Target: LarC family nickel insertion protein from the Terrabacteria group, possibly a single domain of it.

Target sequence: MGETLYLDCSSGISGDMFVASLLDLGADETVLRKVLSSVPVKGFEVEIKRVKKSGLDACDFLVALDSDHENHDHDMEYLHGRHHEKYSHEEHSHEEHSHEEHHHDGHDHFHGKSGHIHTHAHSEHEHRGLTEVCEIIEASAATEHAKTLAARIFEVLAEAEAKAHGTSPDNVHFHEVGAVDSIADILAAAVCVDDLGIEEIIIPELYEGRGTVRCQHGLLPIPVPAVANIVNKHHIRVHTTDVTGELVTPTGAAIAAALRTGERLPESFYIKRIGLGAGKRDYDTAGIVRAMLIERER

Starting minibinder sequence: SKKEKEREKTEEELKEIFKKIFKLFRELFKNKDDDTKKKIIKEAEELYDKLERLLKKAKKNGNKKGLRLVKVLLRFLKALKKEASN

This is the structural model for those sequences.
Amino acid sequence: MGETLYLDCSSGISGDMFVASLLDLGADETVLRKVLSSVPVKGFEVEIKRVKKSGLDACDFLVALDSDHENHDHDMEYLHGRHHEKYSHEEHSHEEHSHEEHHHDGHDHFHGKSGHIHTHAHSEHEHRGLTEVCEIIEASAATEHAKTLAARIFEVLAEAEAKAHGTSPDNVHFHEVGAVDSIADILAAAVCVDDLGIEEIIIPELYEGRGTVRCQHGLLPIPVPAVANIVNKHHIRVHTTDVTGELVTPTGAAIAAALRTGERLPESFYIKRIGLGAGKRDYDTAGIVRAMLIERER
Amino acid sequence: SKKEKEREKTEEELKEIFKKIFKLFRELFKNKDDDTKKKIIKEAEELYDKLERLLKKAKKNGNKKGLRLVKVLLRFLKALKKEASN
């Protein structure tokens, strides 16, 4: 009989908050670091530390991207032109009218960085579709179960992003989906769930803010299109807060949609363990995801 | 060009199988009764047969991307069957 996780998302959810909450819950950091170091993609480092958030002692999980990637592909504050990256798959098809070949959406959209330098690196500036990301996951040192969980999360995320942009999962702005930090966050989430032996995940609803958020394509409404697509397709209840700002990220919504087994808490339960994962932005919330291992009976 | 079109066709069919496999995972995740499990195992066996045909096509056409994707999909299909058999 596996563990039951209750995930309290009253302050929103992101990939890093989810991972941090499971690390604080007791997921094995050594196992996680081993898997992440085995990924055949370079350009990131993992930072795990204790922080205070709203006076609470919590875990912070950070995928620190190579500053070479950051400087090359995006402005940290304005990820305008993710689509205009225009990376195409030059080796893919070449037919008589095949002149679209260098469609590259190759901006990594996410980052401010400490200086890890790849002076002559074959840094992989190539864009990655869903299938290429799944190949990367398969090559990792994760367990078969963790690989399956990670692929499920990516499939949800890629489908939602593709729908938002009117394209296929392999053609979406895959620098967002296949970016190094997305791969690391999602694989880390899957590894932690697997390591903790979690077989049931109860998430009653997602708590979202209001307004707009700036992205590379201008201002987007909150929930952002990918999140709206996820909660619509997967029938996830959304609780609207009075907070201005994005509380639910696409990665956070995808984790919930792919891994949630139920939305209803038992009438009564015991709490076995608690873990707190801190978010990086300051909103008028507690700013944490709270993960609890629970027992229904006894 | 002909070979290139065959590669594209094979890759499109593999992406459709990818979607189907993960749809079946979602279905299994939400409903674990015996009838659902039996249905999923049957569908997984049908997808396995389709992957075998696409493997032969990918080998014939020198489709390295297709071969890698078939390997990934076979592993996920094995995982799906294992989960449905529990």

All structures and binding outcomes here are computed predictions, not measurements.

## Variant 1: F22L/F25A

In the presence of F22L/F25A, predicted binding appears greatly diminished. In the starting design, which is the first incumbent, both residues sit on binder helix 1. Phe22 rests against the target's Ala151, Arg152 and Glu155, and Phe25 against its Thr148 and Arg152.

The variant cannot be placed reliably on the target. Aromatic rings can cover small residues and the aliphatic stems of charged ones, so shrinking both plausibly removes too much of that cover. The loss cannot be divided between the two mutations, and neither is kept.

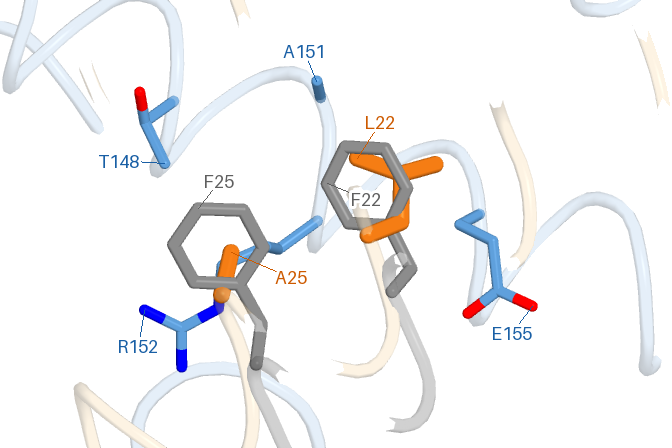
F22L/F25A beside target Thr148, Ala151, Arg152 and Glu155, with old side chains in gray, new ones in orange and target residues in blue. In every panel, a dashed line is a polar contact in that particular model; the discussion ignores those that don't recur across predictions.

## Variant 2: R26Q/R68E

For binding to the target, R26Q/R68E is predicted to be strongly detrimental. In the incumbent, Arg26 on binder helix 1 forms a salt bridge with target Glu155, though it also lies near the like-charged target Lys233. Arg68 on binder helix 3 pairs with target Glu135.

No dependable bound arrangement emerges for the variant. Glutamine removes one positive charge, and glutamate puts a negative charge where the binder faced an acid. Repulsion there is a reasonable suspect, but the pair does not isolate it. The starting design stays.

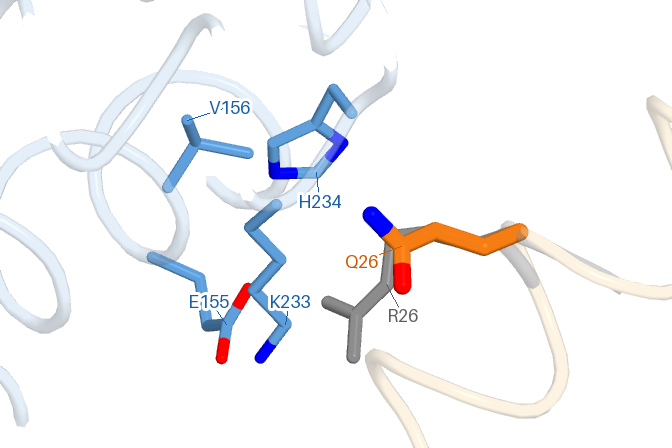
R26Q, with the variant laid onto the earlier design's pose, near target Glu155, Val156, Lys233 and His234.

## Variant 3: K65N/A79N

The predicted binding outlook for K65N/A79N is strongly negative. Both positions lie on binder helix 3 and have only marginal contact in the incumbent, Lys65 with target Glu132 and Glu135, and Ala79 with target Thr148.

The variant's position on the target is left uncertain, which such light contacts do not readily explain. Asparagine is a poor helix former and is bulkier than alanine, so a weakened helix or local crowding is possible. Both mutations are dropped.

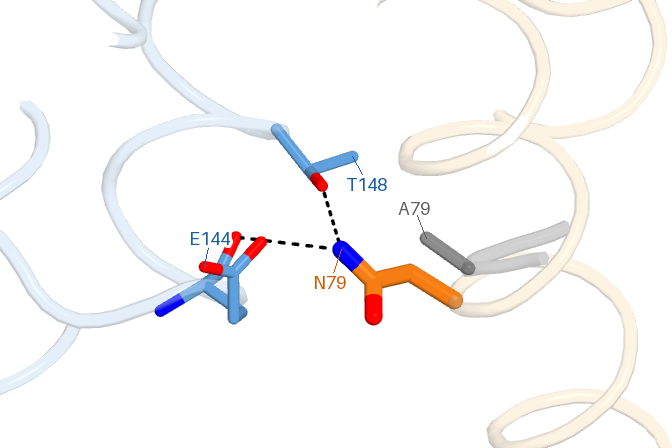
A79N beside target Glu144 and Thr148.

## Variant 4: F76Y

The predicted affinity of the F76Y variant, set against the incumbent, comes out ahead. Phe76, on binder helix 3, lies against target Ala151. Tyr76 keeps that contact and also reaches target Cys134 and Glu138. Elsewhere, binder Lys15 loses its salt bridge to target Asp170.

Tyrosine preserves the ring and adds a polar tip, which may suit a site where small, largely nonpolar residues border an acid. The broader contact probably outweighs the lost ion pair. F76Y is carried forward in the new incumbent.

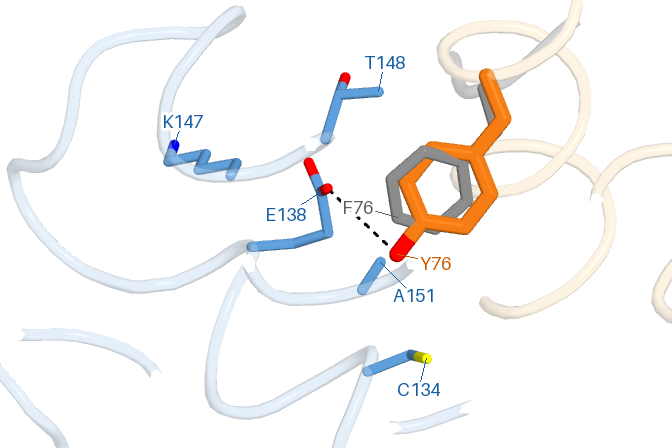
F76Y among target Cys134, Glu138, Lys147, Thr148 and Ala151.

## Variant 5: K19R/F25Q

The binder receives K19R/F25Q, and the predicted outcome is a steep decline in binding. On binder helix 1, Lys19 has no consistent partner, whereas Arg19 forms a salt bridge with target Asp170. Phe25 sits against target Thr148 in this incumbent, but Gln25 only grazes Thr148 and Arg152. Binder Arg75 also gains a salt bridge to target Glu144.

The added ion pairs do not rescue the variant. Exposed salt bridges often contribute little, so the lost ring is the likelier cause, although two mutations are in play. The F76Y design remains the incumbent.

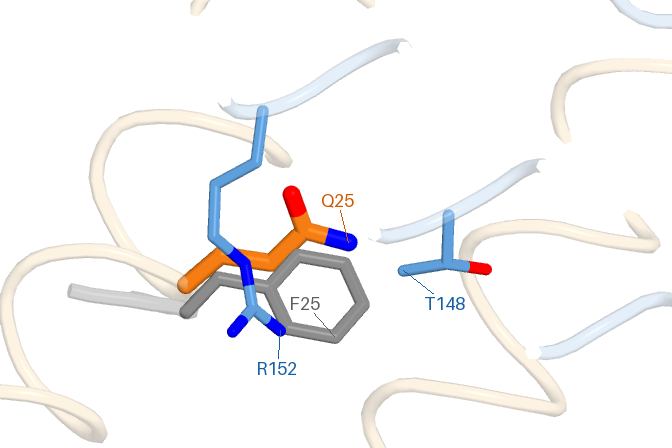
F25Q next to target Thr148 and Arg152.

## Variant 6: R26D/F29Q

With R26D/F29Q, the binder is expected to bind much more tightly. On binder helix 1, Phe29 leans against target Arg152. Gln29 instead hydrogen bonds to that arginine and to the target backbone at Ala257 and Arg260, where a helix gives way to a loop. An amide can both donate and accept hydrogen bonds, which suits such exposed polar groups.

Binder Arg26 by now only brushes target Lys233 and His234, and its replacement, Asp26, sits near the like-charged target Glu155. Binder Glu83 gains a salt bridge to target Arg152, while binder Tyr76 loses its packing against target Glu138. The Gln29 network is an attractive explanation, but neither mutation is tested alone. Both enter the incumbent.

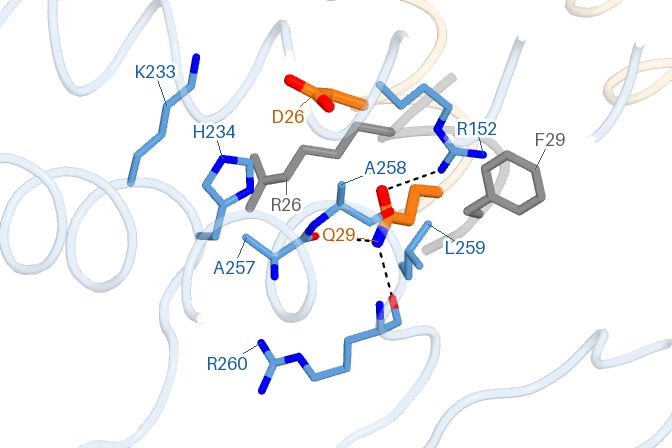
R26D/F29Q with target Arg152, Lys233, His234 and Ala257 through Arg260.

## Variant 7: F22V/D26N

In the presence of F22V/D26N, modelled binding appears sharply diminished. Val22 still meets target Arg152 and Glu155 but no longer reaches Ala151 as Phe22 does. Asn26 removes the like-charge pairing with target Glu155 and makes only glancing contact with target Arg152 and Ala258.

Some packing appears elsewhere, but binder Gln29 and Arg75 lose their hydrogen bonds to the target backbone at Ala257 and Glu144, respectively, and the binder Glu83 salt bridge disappears. Valine, short and poorly suited to helices, may seat helix 1 less well, though Asn26 could share the blame. The incumbent stands.

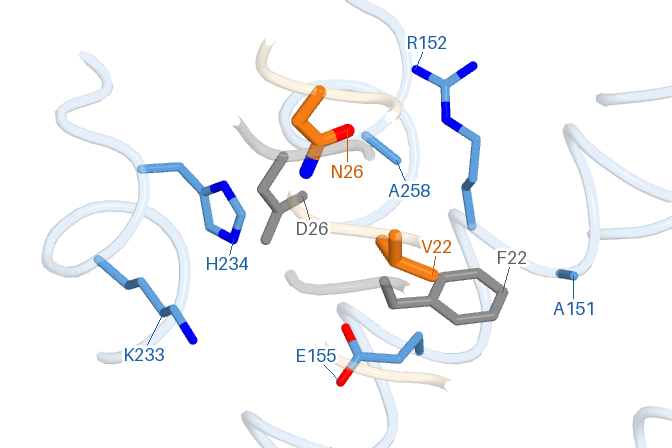
F22V/D26N near target Ala151, Arg152, Glu155, Lys233, His234 and Ala258.

## Variant 8: R75K

For binding to the target, R75K is computed to be highly detrimental. Arg75, on binder helix 3, lies along target Glu138 and Glu144, forms a salt bridge with Glu138, and hydrogen bonds to the Glu144 backbone and to target Thr148. Lys75 forms salt bridges with both glutamates but loses the packing and those hydrogen bonds.

Since the charge is unchanged, the site appears to need the flat guanidinium group, which can donate hydrogen bonds in several directions at once. Arg75 is retained.

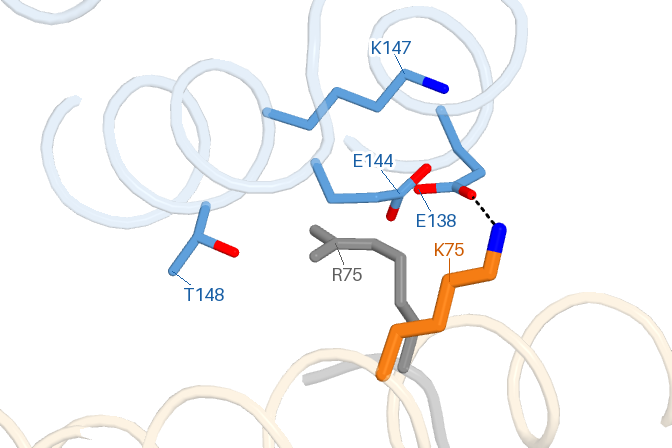
R75K among target Glu138, Glu144, Lys147 and Thr148.

## Variant 9: K15F/Q29E

For K15F/Q29E, the computed binding outlook is decidedly negative. On binder helix 1, Lys15 rests against target Asp170, and Phe15 adds contact with target Leu130. Glu29 gives up the hydrogen bonds of Gln29 to target Arg152 and the Ala257 and Arg260 backbone, and merely skims target Thr261.

The binder shifts on the target. It picks up some packing, but binder Phe25 leaves target Arg152, and binder Arg75 loses its backbone hydrogen bond. A carboxylate cannot donate to backbone carbonyls, which may explain the lost network, although the new ring at position 15 could also drive the shift. Neither mutation is adopted.

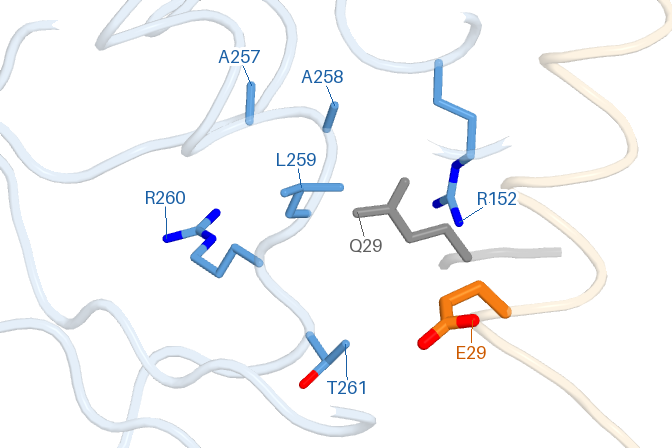
Q29E beside target Arg152 and Ala257 through Thr261.

## Variant 10: R68Y

Against the incumbent, the modelled affinity of the R68Y variant comes out far behind. On binder helix 3, the salt bridge from Arg68 to target Glu135 is replaced by a ring lying against Glu135 and Glu138. Binder Tyr76 gains a hydrogen bond to target Glu138, and binder Phe18 gains contact with target Glu155, but binder Arg75 no longer packs against Glu138.

This acidic stretch seems to prefer a positive partner to added bulk, consistent with the result for the pair containing R68E. Arg68 stays.

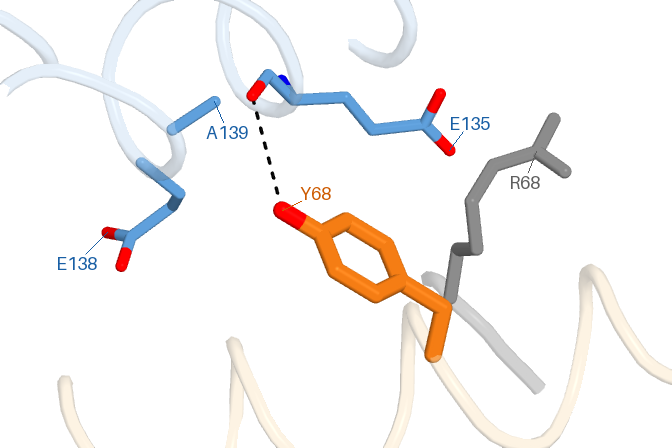
R68Y facing target Glu135, Glu138 and Ala139.

## Variant 11: F25Q

The mutation F25Q is now made alone, and the expected outcome is a large decline in binding. The incumbent's Phe25 covers target Thr148 and Arg152, while the glutamine variant yields no trustworthy complex.

Losing this ring is enough to cause the drop here, which supports the reading of variant 5. A flexible polar chain presumably cannot replace a broad nonpolar face. Phe25 is kept.

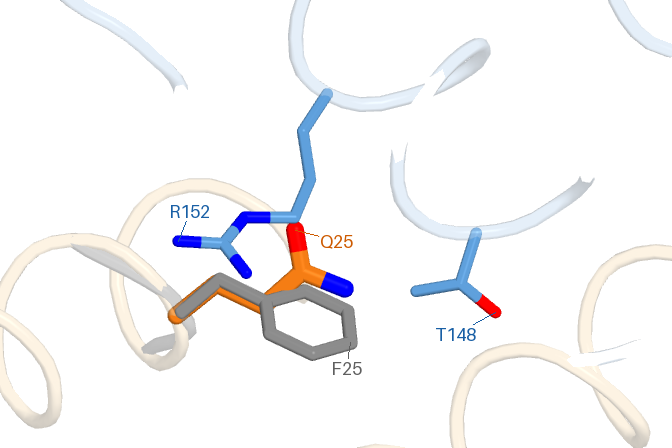
F25Q, with the variant laid onto the earlier design's pose, beside target Thr148 and Arg152.

## Variant 12: F22Y

With F22Y, the binder is expected to bind far less tightly. Binder Phe22 fits against target Ala151, Arg152 and Glu155, but with tyrosine there the binding arrangement becomes uncertain.

The only addition is a hydroxyl, which may be crowded or buried without a partner. Together with the leucine and valine variants, both of which carry a second mutation, this suggests a close fit to phenylalanine. The incumbent is unchanged.

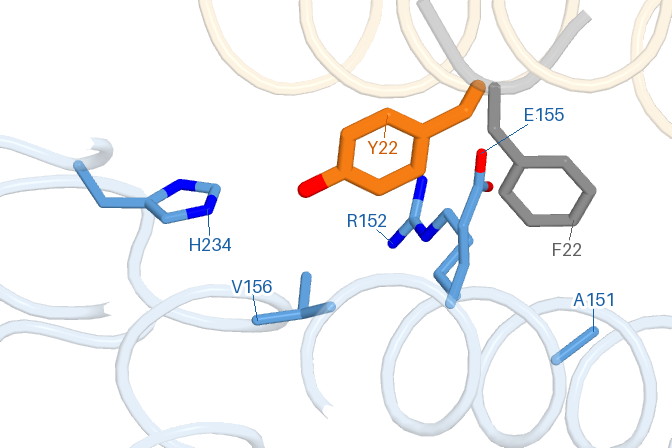
F22Y among target Ala151, Arg152, Glu155, Val156 and His234.

## Variant 13: F25D

In the presence of F25D, predicted binding appears severely diminished. Aspartate might in principle pair with target Arg152, but the variant finds no convincing placement to succeed the one in which binder Phe25 lies over Thr148 and Arg152.

As with alanine and glutamine, the likely problem is the missing aromatic surface, here compounded by the cost of shielding a charge from water. The mutation is discarded.

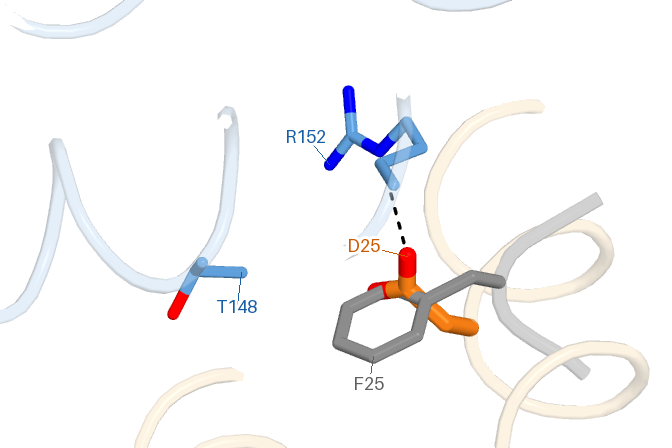
F25D near target Thr148 and Arg152.

## Variant 14: F18M/K30R

For binding to the target, F18M/K30R is predicted to be beneficial. On binder helix 1, Phe18 contacts target Leu130, Thr131 and Cys134, while Met18 keeps only Leu130 and Thr131. Binder Lys30 has a faint contact with target Lys233, and Arg30 has no lasting partner. The salt bridge from binder Glu83 to target Arg152 is lost.

The contacts do not explain the gain. Flexible methionine may settle more comfortably on this patch, or arginine may steady the helix, but neither effect is isolated. Both mutations are carried forward.

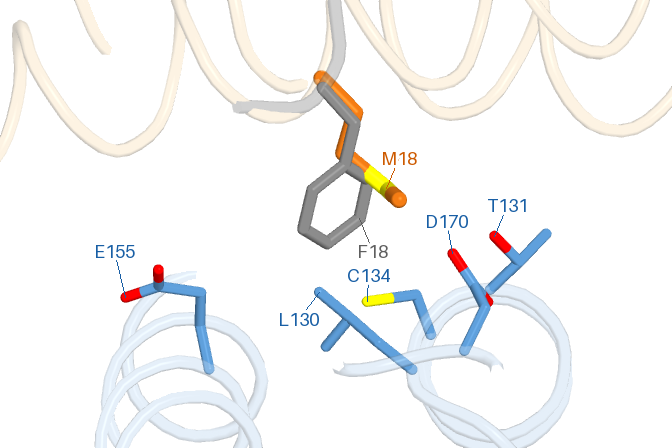
F18M with target Leu130, Thr131, Cys134, Glu155 and Asp170.

## The resulting design

The best design overall is variant 14, which carries F18M/R26D/F29Q/K30R/F76Y. It is predicted to bind far better than the starting design, and its interface is modelled with confidence.

Final sequence: SKKEKEREKTEEELKEIMKKIFKLFDELQRNKDDDTKKKIIKEAEELYDKLERLLKKAKKNGNKKGLRLVKVLLRYLKALKKEASN

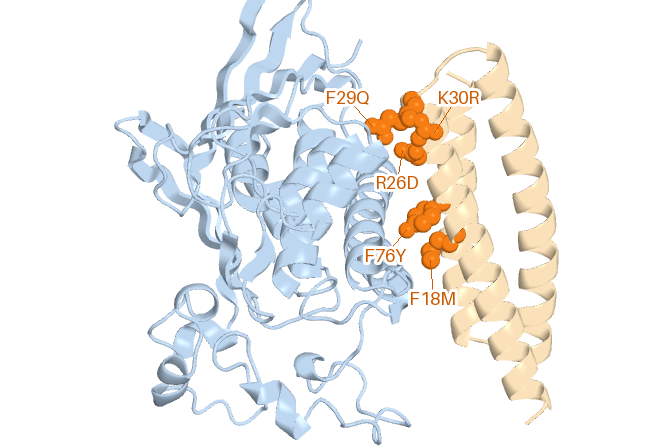
The whole final complex, with the target in pale blue, the binder in pale orange and side chains that differ from the start as orange spheres.

## What the target wants

On binder helix 1, the predictions favor phenylalanine at positions 22 and 25, covering target Thr148, Ala151, Arg152 and Glu155. They also favor a neutral amide at position 29, introduced together with Asp26, which ends up hydrogen bonded to target Arg152 and the backbone of Ala257, Ala258 and Arg260. Methionine is accommodated at position 18 beside target Leu130 and Thr131, and binder Lys15 rests against target Asp170.

On binder helix 3, they favor arginine at position 68 for target Glu135, arginine at 75 for target Glu138, Glu144 and Thr148, and tyrosine at 76 over target Cys134 and Ala151. Binder Leu69 and Val72, never varied, add packing against target Thr131 and Glu138.

The predictions argue against small or polar residues at binder position 25, tyrosine at 22 or 68, and lysine at 75. Smaller side chains at 22, acids at 29 or 68, and asparagines at 65 and 79 are also suspect, though seen only in paired mutations. Extra salt bridges do not appear to make up for lost aromatic packing or well-placed hydrogen bonds.